# Editing an antibody Fv against ThiS

The target is the thiamine biosynthesis protein ThiS from Desulfovibrionaceae.

Target sequence: MVIVHLEPDGKTIEIPNVRSVLAVLNRLKLRSTMALVARDGELLTADRKLSNGDTLLVRKVTSAG

Starting Fv, with its heavy (H:) and light (L:) chains each numbered sequentially: VH: QVQLQESGAELMKPGASVKLSCKTSGYNFTAAFIEWLKQRPGHGLEWVGEIDPGRGVTKYNEKFKGRATFTADTSSNMAYMQLSSLTTEDSAIYYCARDSETYHYSMAYWGQGTSVTVSS VL: DIVMTQSPSSLSVSAGEKVTLSCKSSQSLLYIYANKNFLAWYQQKPGQAPKLLIYGASNRYSGVPDRFTGSGSGTDFTLTISSVQAEDLAVYYCQNDLLYPATFGAGTKLELK

Co-folded model of the target and the binder:
Amino acid sequence: MVIVHLEPDGKTIEIPNVRSVLAVLNRLKLRSTMALVARDGELLTADRKLSNGDTLLVRKVTSAG
Amino acid sequence: QVQLQESGAELMKPGASVKLSCKTSGYNFTAAFIEWLKQRPGHGLEWVGEIDPGRGVTKYNEKFKGRATFTADTSSNMAYMQLSSLTTEDSAIYYCARDSETYHYSMAYWGQGTSVTVSS
Amino acid sequence: DIVMTQSPSSLSVSAGEKVTLSCKSSQSLLYIYANKNFLAWYQQKPGQAPKLLIYGASNRYSGVPDRFTGSGSGTDFTLTISSVQAEDLAVYYCQNDLLYPATFGAGTKLELK
Repeated sequence: MVIVHLEPDGKTIEIPNVRSVLAVLNRLKLRSTMALVARDGELLTADRKLSNGDTLLVRKVTSAG
Repeated sequence: QVQLQESGAELMKPGASVKLSCKTSGYNFTAAFIEWLKQRPGHGLEWVGEIDPGRGVTKYNEKFKGRATFTADTSSNMAYMQLSSLTTEDSAIYYCARDSETYHYSMAYWGQGTSVTVSS
Repeated sequence: DIVMTQSPSSLSVSAGEKVTLSCKSSQSLLYIYANKNFLAWYQQKPGQAPKLLIYGASNRYSGVPDRFTGSGSGTDFTLTISSVQAEDLAVYYCQNDLLYPATFGAGTKLELK
């Protein structure tokens, strides 16, 4: 179980059985280039494996132009 | 060089508990997960679960939840799996494995396996 | 759980022949936005632990000969051995790397005539 705090949406989502940041993004239908993922204040690259019970901040990013 | 060395063969009776060890070397023990796998003759490979030694977090296959327990000792670079309430269905070769450094969920490094035989 | 189905269960070929092994998953293993598939292939020779051959469906692990090629996407994957050698006698397993629990196919046993 991974807990995702999705911003700016303000939602908390529980995603069962995912093993990686990429799997989280896949479930959320987000491109890795359009989302920042953090755990405990550390930015995670998309290829990072997740532990059961991890809480993530996933921030959708729009181009600032 | 990454190495995983498992404990020796075990002959057990039904209802007993067994504790298997996996000694790691050649890498930072807390930087990678340890996976545990079961292989019965004719049944292929089955994932028992995993431990993150750096954080102490575990995940178990539901088929083994309540019977399998993973621990890790970061001072000795040892991972352990305890399996309780043994039945003959638990007779298998058990592997510990570690993911690849370039792909954290593919098992690139394997122990040699520990044979567990459960018979009355 | 993601079910991994391998075919054939066994096959017998002559050295130098091309073989193609099939692996199908019950759910897509594709991360479409990066075109990455969470699929691994392992080789297990008699009396040995499995060895990683292919990760990410198509990437050869270090030291794996060029005759091994992984391909496919989504739910359908193949492992191709372009010219089978005597040392390729093994059981080959595919594995779901996407979701817990990690699941394996039943294996394809490759035998040489």

All structures and binding outcomes here are computed predictions, and none has been measured.

## Trial 1

Does the variant with proline in place of H:Val57 lose affinity for the target?

Result: No, it is predicted to gain affinity and becomes the baseline. In CDR-H2, valine rests against target Ser51 and Asn52, while proline touches only Ser51. Nearby, the H:Thr58 backbone gains a hydrogen bond to target Asn52, and H:Lys59 gains one to target Asn17. Proline's ring restricts the backbone, which may hold the loop in a shape that suits its neighbours.

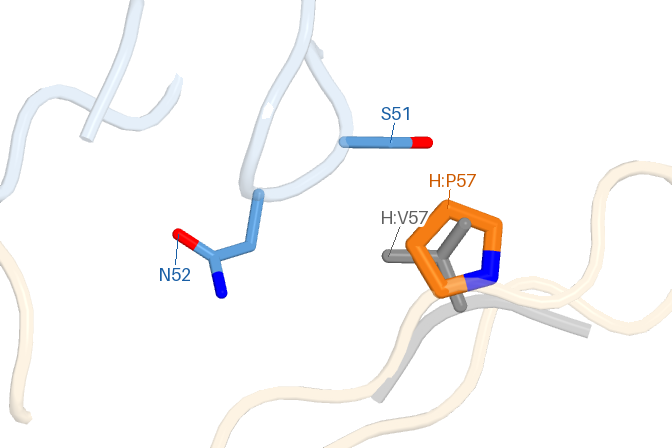
Proline (orange) in place of H:Val57 (gray), with target Ser51 and Asn52 (blue). In every panel, a dashed line is a polar contact in that particular model; the description keeps to bonds found in a majority of the models.

## Trial 2

Would you expect histidine in place of H:Pro57 to help this binder engage the target?

Result: No, it is expected to hinder engagement, so proline stays. Histidine reaches along the target from Ser51 to Asp54, hydrogen bonding to both and to the Asn52 backbone. However, H:Arg55 loses its hydrogen bond to target Ser51. The added contacts may not repay that loss and the loss of proline's rigidity.

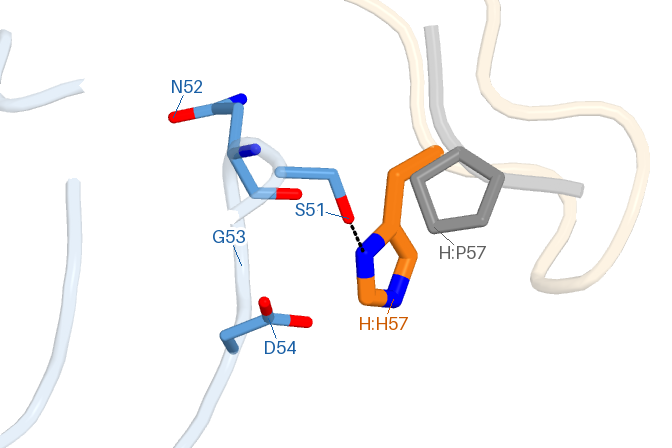
Histidine in place of H:Pro57, with target Ser51, Asn52, Gly53 and Asp54.

## Trial 3

Would glycine in place of L:Leu99 hurt how this binder sticks to the target?

Result: Yes, it is predicted to hurt badly, and the edit is dropped. This CDR-L3 leucine lies against target Val18, whereas glycine only grazes target Asn17 and Arg19. L:Leu98 also leaves target Ala23, and the hydrogen bonds gained in trial 1 disappear. Removing the side chain probably both costs hydrophobic contact and loosens the loop.

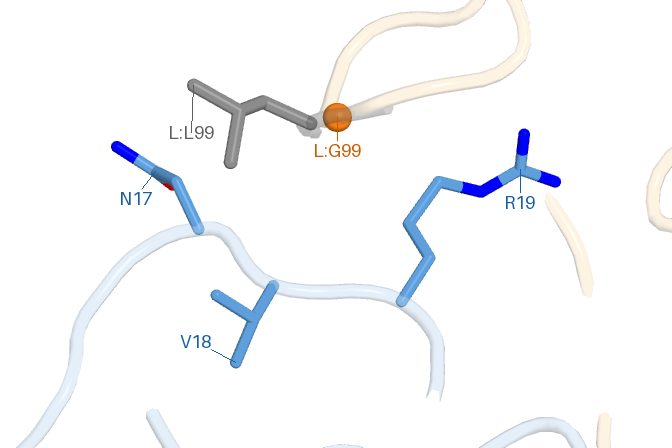
Glycine in place of L:Leu99, with target Asn17, Val18 and Arg19.

## Trial 4

Is binding lower or higher with histidine in place of H:Phe33?

Result: Higher, by prediction, and the edit joins the baseline. In CDR-H1, phenylalanine covers target Lys49, Leu50 and Ser51. Histidine contacts only Ser51 but hydrogen bonds to it, suggesting that a polar ring suits this serine. Elsewhere, H:Asp99 meets target Lys49 and the L:Leu30 backbone bonds to target Asn26. The gain comes even though H:Glu35 and H:Glu50 lose their salt bridges to target Lys49 and L:Tyr100 leaves target Val18.

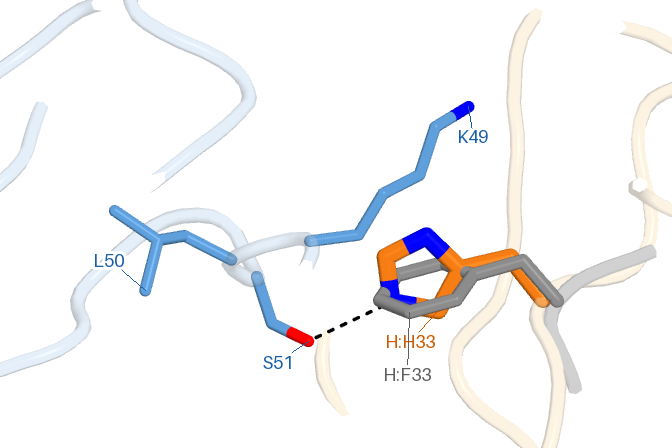
Histidine in place of H:Phe33, with target Lys49, Leu50 and Ser51.

## Trial 5

Is isoleucine in place of L:Leu99 affinity-enhancing, affinity-reducing or affinity-neutral?

Result: Affinity-reducing, as modelled, so leucine stays. Leucine touches target Asn17 and Val18, but isoleucine keeps only Asn17. L:Leu98 loses target Ala23, and hydrogen bonds break between L:Leu30 and target Asn26 and between L:Tyr33 and target Lys29. Since the side chains are equal in size, branching nearer the backbone may be the poorer fit.

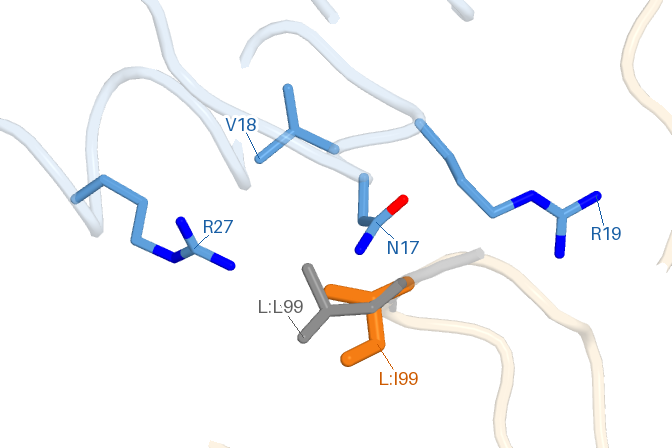
Isoleucine in place of L:Leu99, with target Asn17, Val18, Arg19 and Arg27.

## Trial 6

Does the variant with histidine in place of H:Arg55 lose affinity for the target?

Result: Yes, the predicted loss is large, and arginine is kept. Despite lying against the like-charged target Arg39, this CDR-H2 arginine forms a salt bridge with target Asp54 and a hydrogen bond to target Ser51. Histidine makes no lasting contact, probably because it is shorter and mostly uncharged. L:Tyr100 regains target Val18, while the L:Leu30 hydrogen bond is lost.

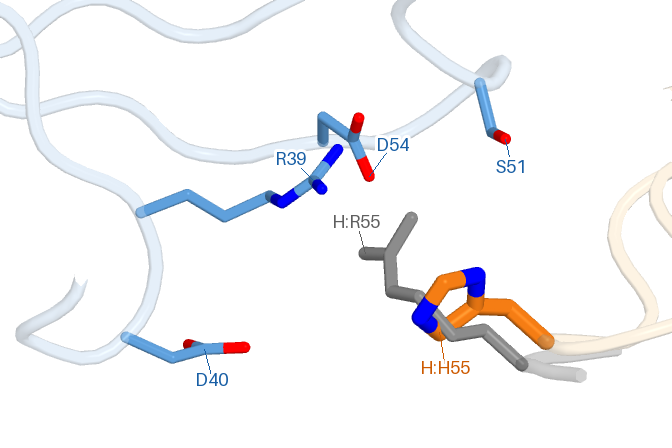
Histidine in place of H:Arg55, with target Arg39, Asp40, Ser51 and Asp54.

## Trial 7

Would you expect isoleucine in place of L:Tyr33 to help this binder engage the target?

Result: No, it is expected to hinder engagement greatly, and the baseline stands. This CDR-L1 tyrosine lies along target Lys29, Leu30 and Arg31 and hydrogen bonds to the Lys29 backbone. Isoleucine loses that bond and the contact with target Leu30. L:Tyr31 also loses its bond to the target Ser32 backbone, and L:Leu30 and L:Leu98 lose contacts. A short, branched side chain seems unable to span this target loop.

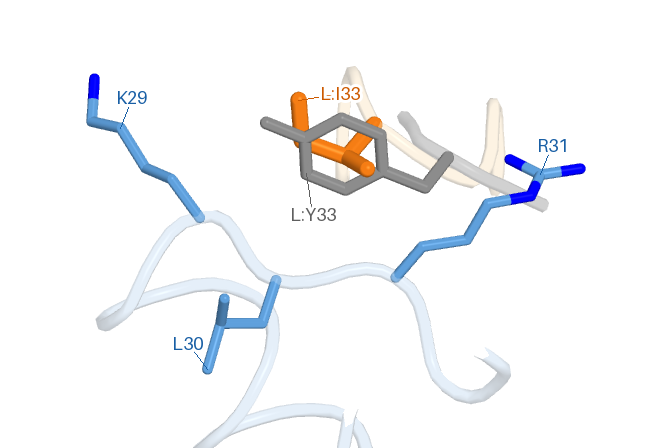
Isoleucine in place of L:Tyr33, with target Lys29, Leu30 and Arg31.

## Trial 8

Would asparagine in place of L:Leu99 hurt how this binder sticks to the target?

Result: Yes, it is predicted to hurt, so leucine remains. Leucine's packing against target Asn17 and Val18 gives way to glancing contacts, and the L:Leu30 hydrogen bond goes. Gains elsewhere, including a restored salt bridge from H:Glu35 to target Lys49, do not compensate. A polar amide is probably a poor partner for the hydrophobic valine.

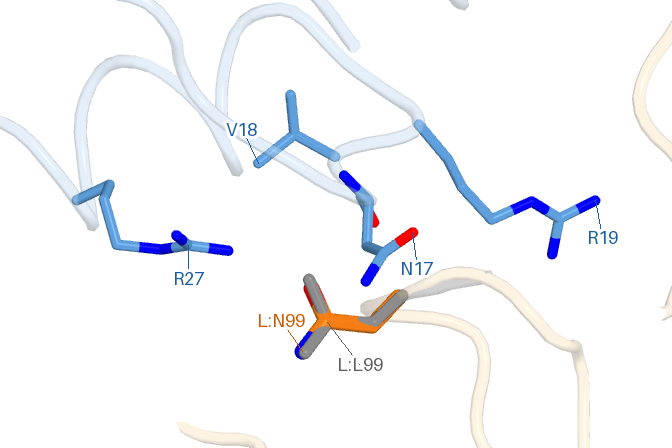
Asparagine in place of L:Leu99, with target Asn17, Val18, Arg19 and Arg27.

## Trial 9

Is binding lower or higher with tryptophan in place of L:Phe38?

Result: Much lower, as computed, and the edit is discarded. This CDR-L1 phenylalanine sits against Leu22 in a target helix. Tryptophan keeps that contact and adds target Ser20, and only the L:Leu30 hydrogen bond is lost. The contacts do not explain so large a drop, though the bigger ring may be hard to accommodate.

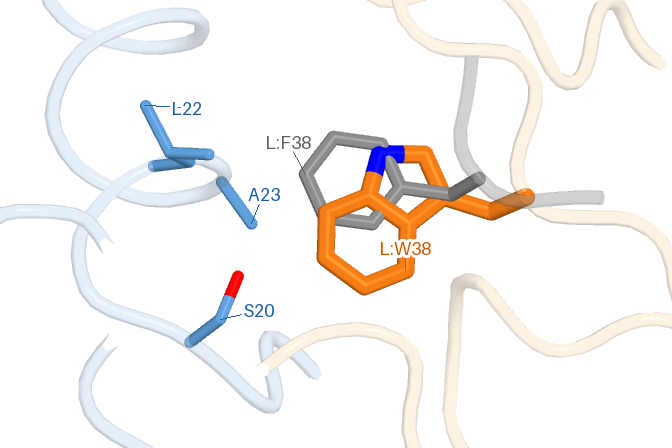
Tryptophan in place of L:Phe38, with target Ser20, Leu22 and Ala23.

## Trial 10

Is leucine in place of H:Thr58 affinity-enhancing, affinity-reducing or affinity-neutral?

Result: Strongly affinity-reducing, by prediction, so threonine stays. Threonine hydrogen bonds to target Asn52 through its backbone. The leucine variant cannot be placed reliably on the target, so its contacts are unknown. Leucine has the same backbone groups, which hints that threonine's side chain helps shape CDR-H2.

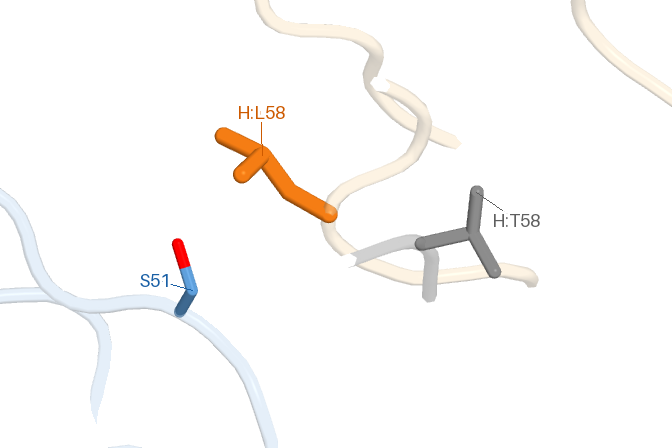
Leucine in place of H:Thr58, with target Ser51.

## Trial 11

Does the variant with phenylalanine in place of L:Leu99 lose affinity for the target?

Result: Yes, modelled affinity falls, and the baseline is unchanged. Phenylalanine keeps target Val18 but gives up target Asn17, while L:Tyr100 regains contact with that valine. Taken with glycine, isoleucine and asparagine, this suggests that the site prefers leucine's shape as well as its hydrophobicity.

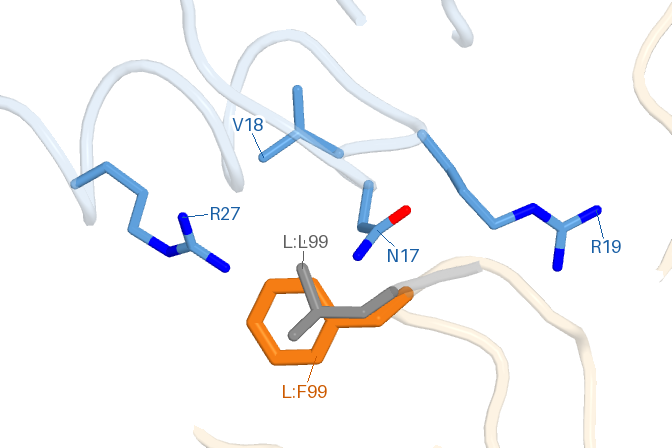
Phenylalanine in place of L:Leu99, with target Asn17, Val18, Arg19 and Arg27.

## Trial 12

Would you expect isoleucine in place of L:Phe38 to help this binder engage the target?

Result: No, weaker engagement is predicted, and phenylalanine is retained. Isoleucine loses hold of target Leu22. Other CDR-L1 residues pick up contacts, with L:Ala34 meeting that leucine, but L:Tyr31 loses target Leu25 and its hydrogen bond to the target Leu30 backbone. With tryptophan also disfavored, phenylalanine appears well sized for this space.

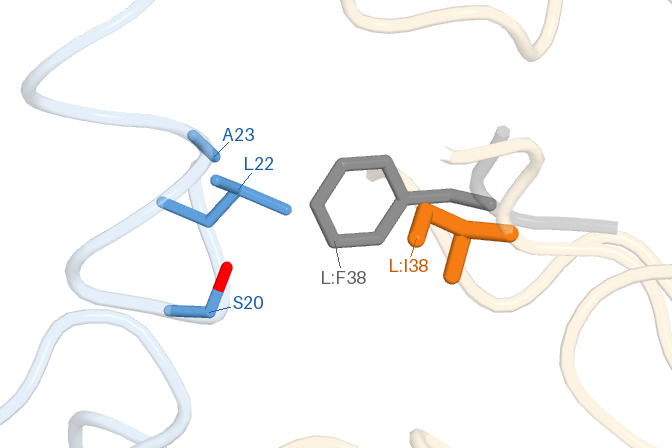
Isoleucine in place of L:Phe38, with target Ser20, Leu22 and Ala23.

## Trial 13

Would leucine in place of L:Tyr33 hurt how this binder sticks to the target?

Result: Yes, it is predicted to hurt, so tyrosine stays. Leucine still spans target Lys29, Leu30 and Arg31, and its backbone bonds to Arg31, which may explain why it costs less than isoleucine. Tyrosine's hydrogen bond to target Lys29 is gone, however, as are those from L:Tyr31 to target Ser32 and from L:Leu30 to target Asn26.

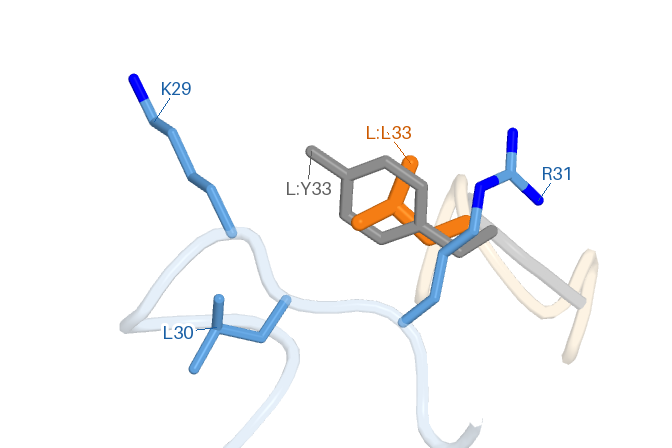
Leucine in place of L:Tyr33, with target Lys29, Leu30 and Arg31.

## Trial 14

Is binding lower or higher with glutamine in place of H:His104?

Result: Neither; predicted binding is essentially the same, and histidine is kept. In CDR-H3, histidine only brushes target Asp47 and glutamine only brushes target Lys49, so probably neither contributes much. The L:Leu30 hydrogen bond disappears here too, suggesting that its loss alone does not explain the earlier setbacks.

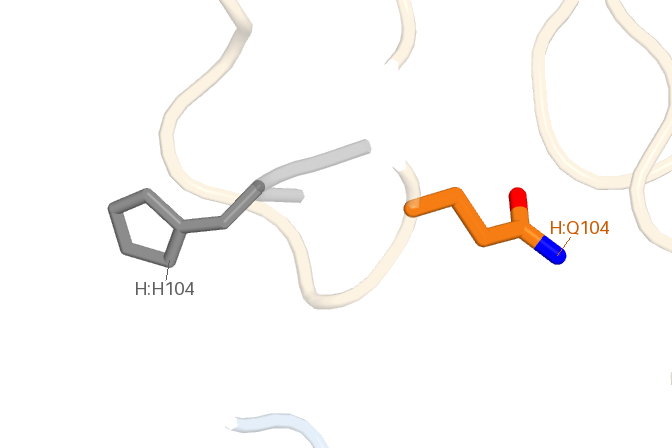
Glutamine in place of H:His104, with the old binder laid onto the new pose and no target residue near enough to draw.

## Trial 15

Is tryptophan in place of L:Leu98 affinity-enhancing, affinity-reducing or affinity-neutral?

Result: Affinity-enhancing, as computed, and the edit enters the baseline. This CDR-L3 leucine touches only target Ala23, while tryptophan extends across Leu22, Ala23 and Asn26 on the target helix. L:Tyr100 also regains target Val18. The broad ring likely buries enough surface to outweigh the hydrogen bonds lost by L:Leu30 and L:Tyr33.

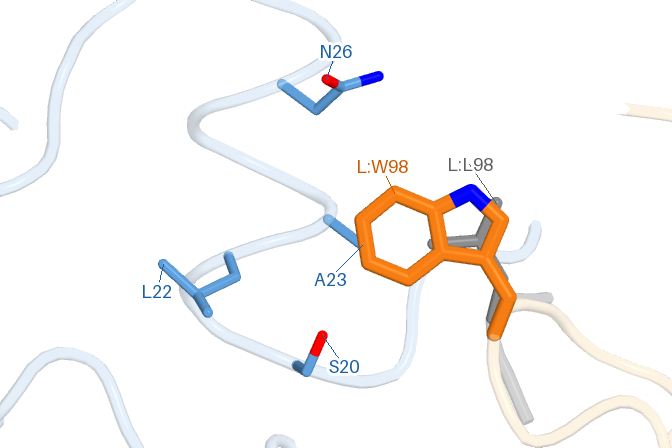
Tryptophan in place of L:Leu98, with target Ser20, Leu22, Ala23 and Asn26.

## Trial 16

Does the variant with glutamate in place of L:Tyr100 lose affinity for the target?

Result: Yes, predicted affinity drops sharply, and tyrosine remains. Tyrosine lies over target Asn17, Val18 and Arg19. Glutamate keeps the backbone hydrogen bond to Asn17 but loses Val18, and it touches Arg19 without forming a salt bridge. H:Lys59 gains contacts with target Leu50 and Ser51 as H:Asp52 loses its packing on that serine. Trading a broad ring for an unpaired charge is a plausible cause of the drop.

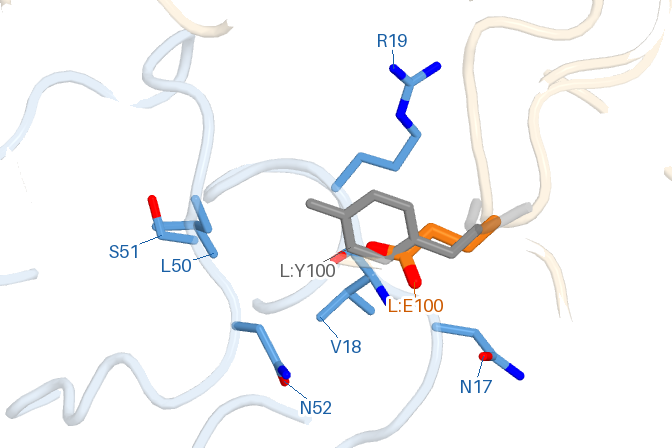
Glutamate in place of L:Tyr100, with target Asn17 to Arg19 and Leu50 to Asn52.

## Which design comes out best?

The best design carries proline in place of H:Val57, histidine in place of H:Phe33 and tryptophan in place of L:Leu98. It is predicted to bind far better than the starting Fv, and its interface is modelled with confidence.

Final sequence: VH: QVQLQESGAELMKPGASVKLSCKTSGYNFTAAHIEWLKQRPGHGLEWVGEIDPGRGPTKYNEKFKGRATFTADTSSNMAYMQLSSLTTEDSAIYYCARDSETYHYSMAYWGQGTSVTVSS VL: DIVMTQSPSSLSVSAGEKVTLSCKSSQSLLYIYANKNFLAWYQQKPGQAPKLLIYGASNRYSGVPDRFTGSGSGTDFTLTISSVQAEDLAVYYCQNDWLYPATFGAGTKLELK

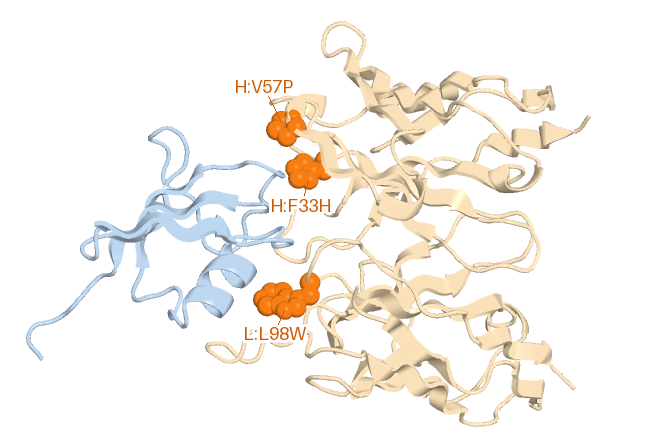
The final complex, with the target pale blue, the binder pale orange and the side chains that differ from the start as orange spheres.

## What does this target want from a binder?

Along target residues 47 to 54, the predictions favor polar partners and, seemingly, a constrained CDR-H2. H:His33 hydrogen bonds to target Ser51, the long, positive H:Arg55 reaches target Asp54, and H:Pro57 sits beside H:Thr58, whose backbone bonds to target Asn52. In the final model, H:Glu35 and H:Glu50 pair with target Arg19 and Lys49, H:Asp99 also pairs with that lysine, and H:Tyr105 and L:Tyr31 bond to the target backbone, although no trial tests these positions.

Along target residues 17 to 32, the predictions favor aromatic and hydrophobic side chains of particular shapes. These are the broad L:Trp98 and the smaller L:Phe38 against the helix, L:Leu99 and L:Tyr100 at target Val18, and L:Tyr33 along target Lys29 to Arg31.

The predictions argue against histidine at H:55 or H:57, leucine at H:58, aliphatic replacements at L:33 or L:38, a larger ring at L:38, glutamate at L:100, and smaller, polar or differently shaped residues at L:99. They favor a side chain that fits its site over one that merely touches more of the target.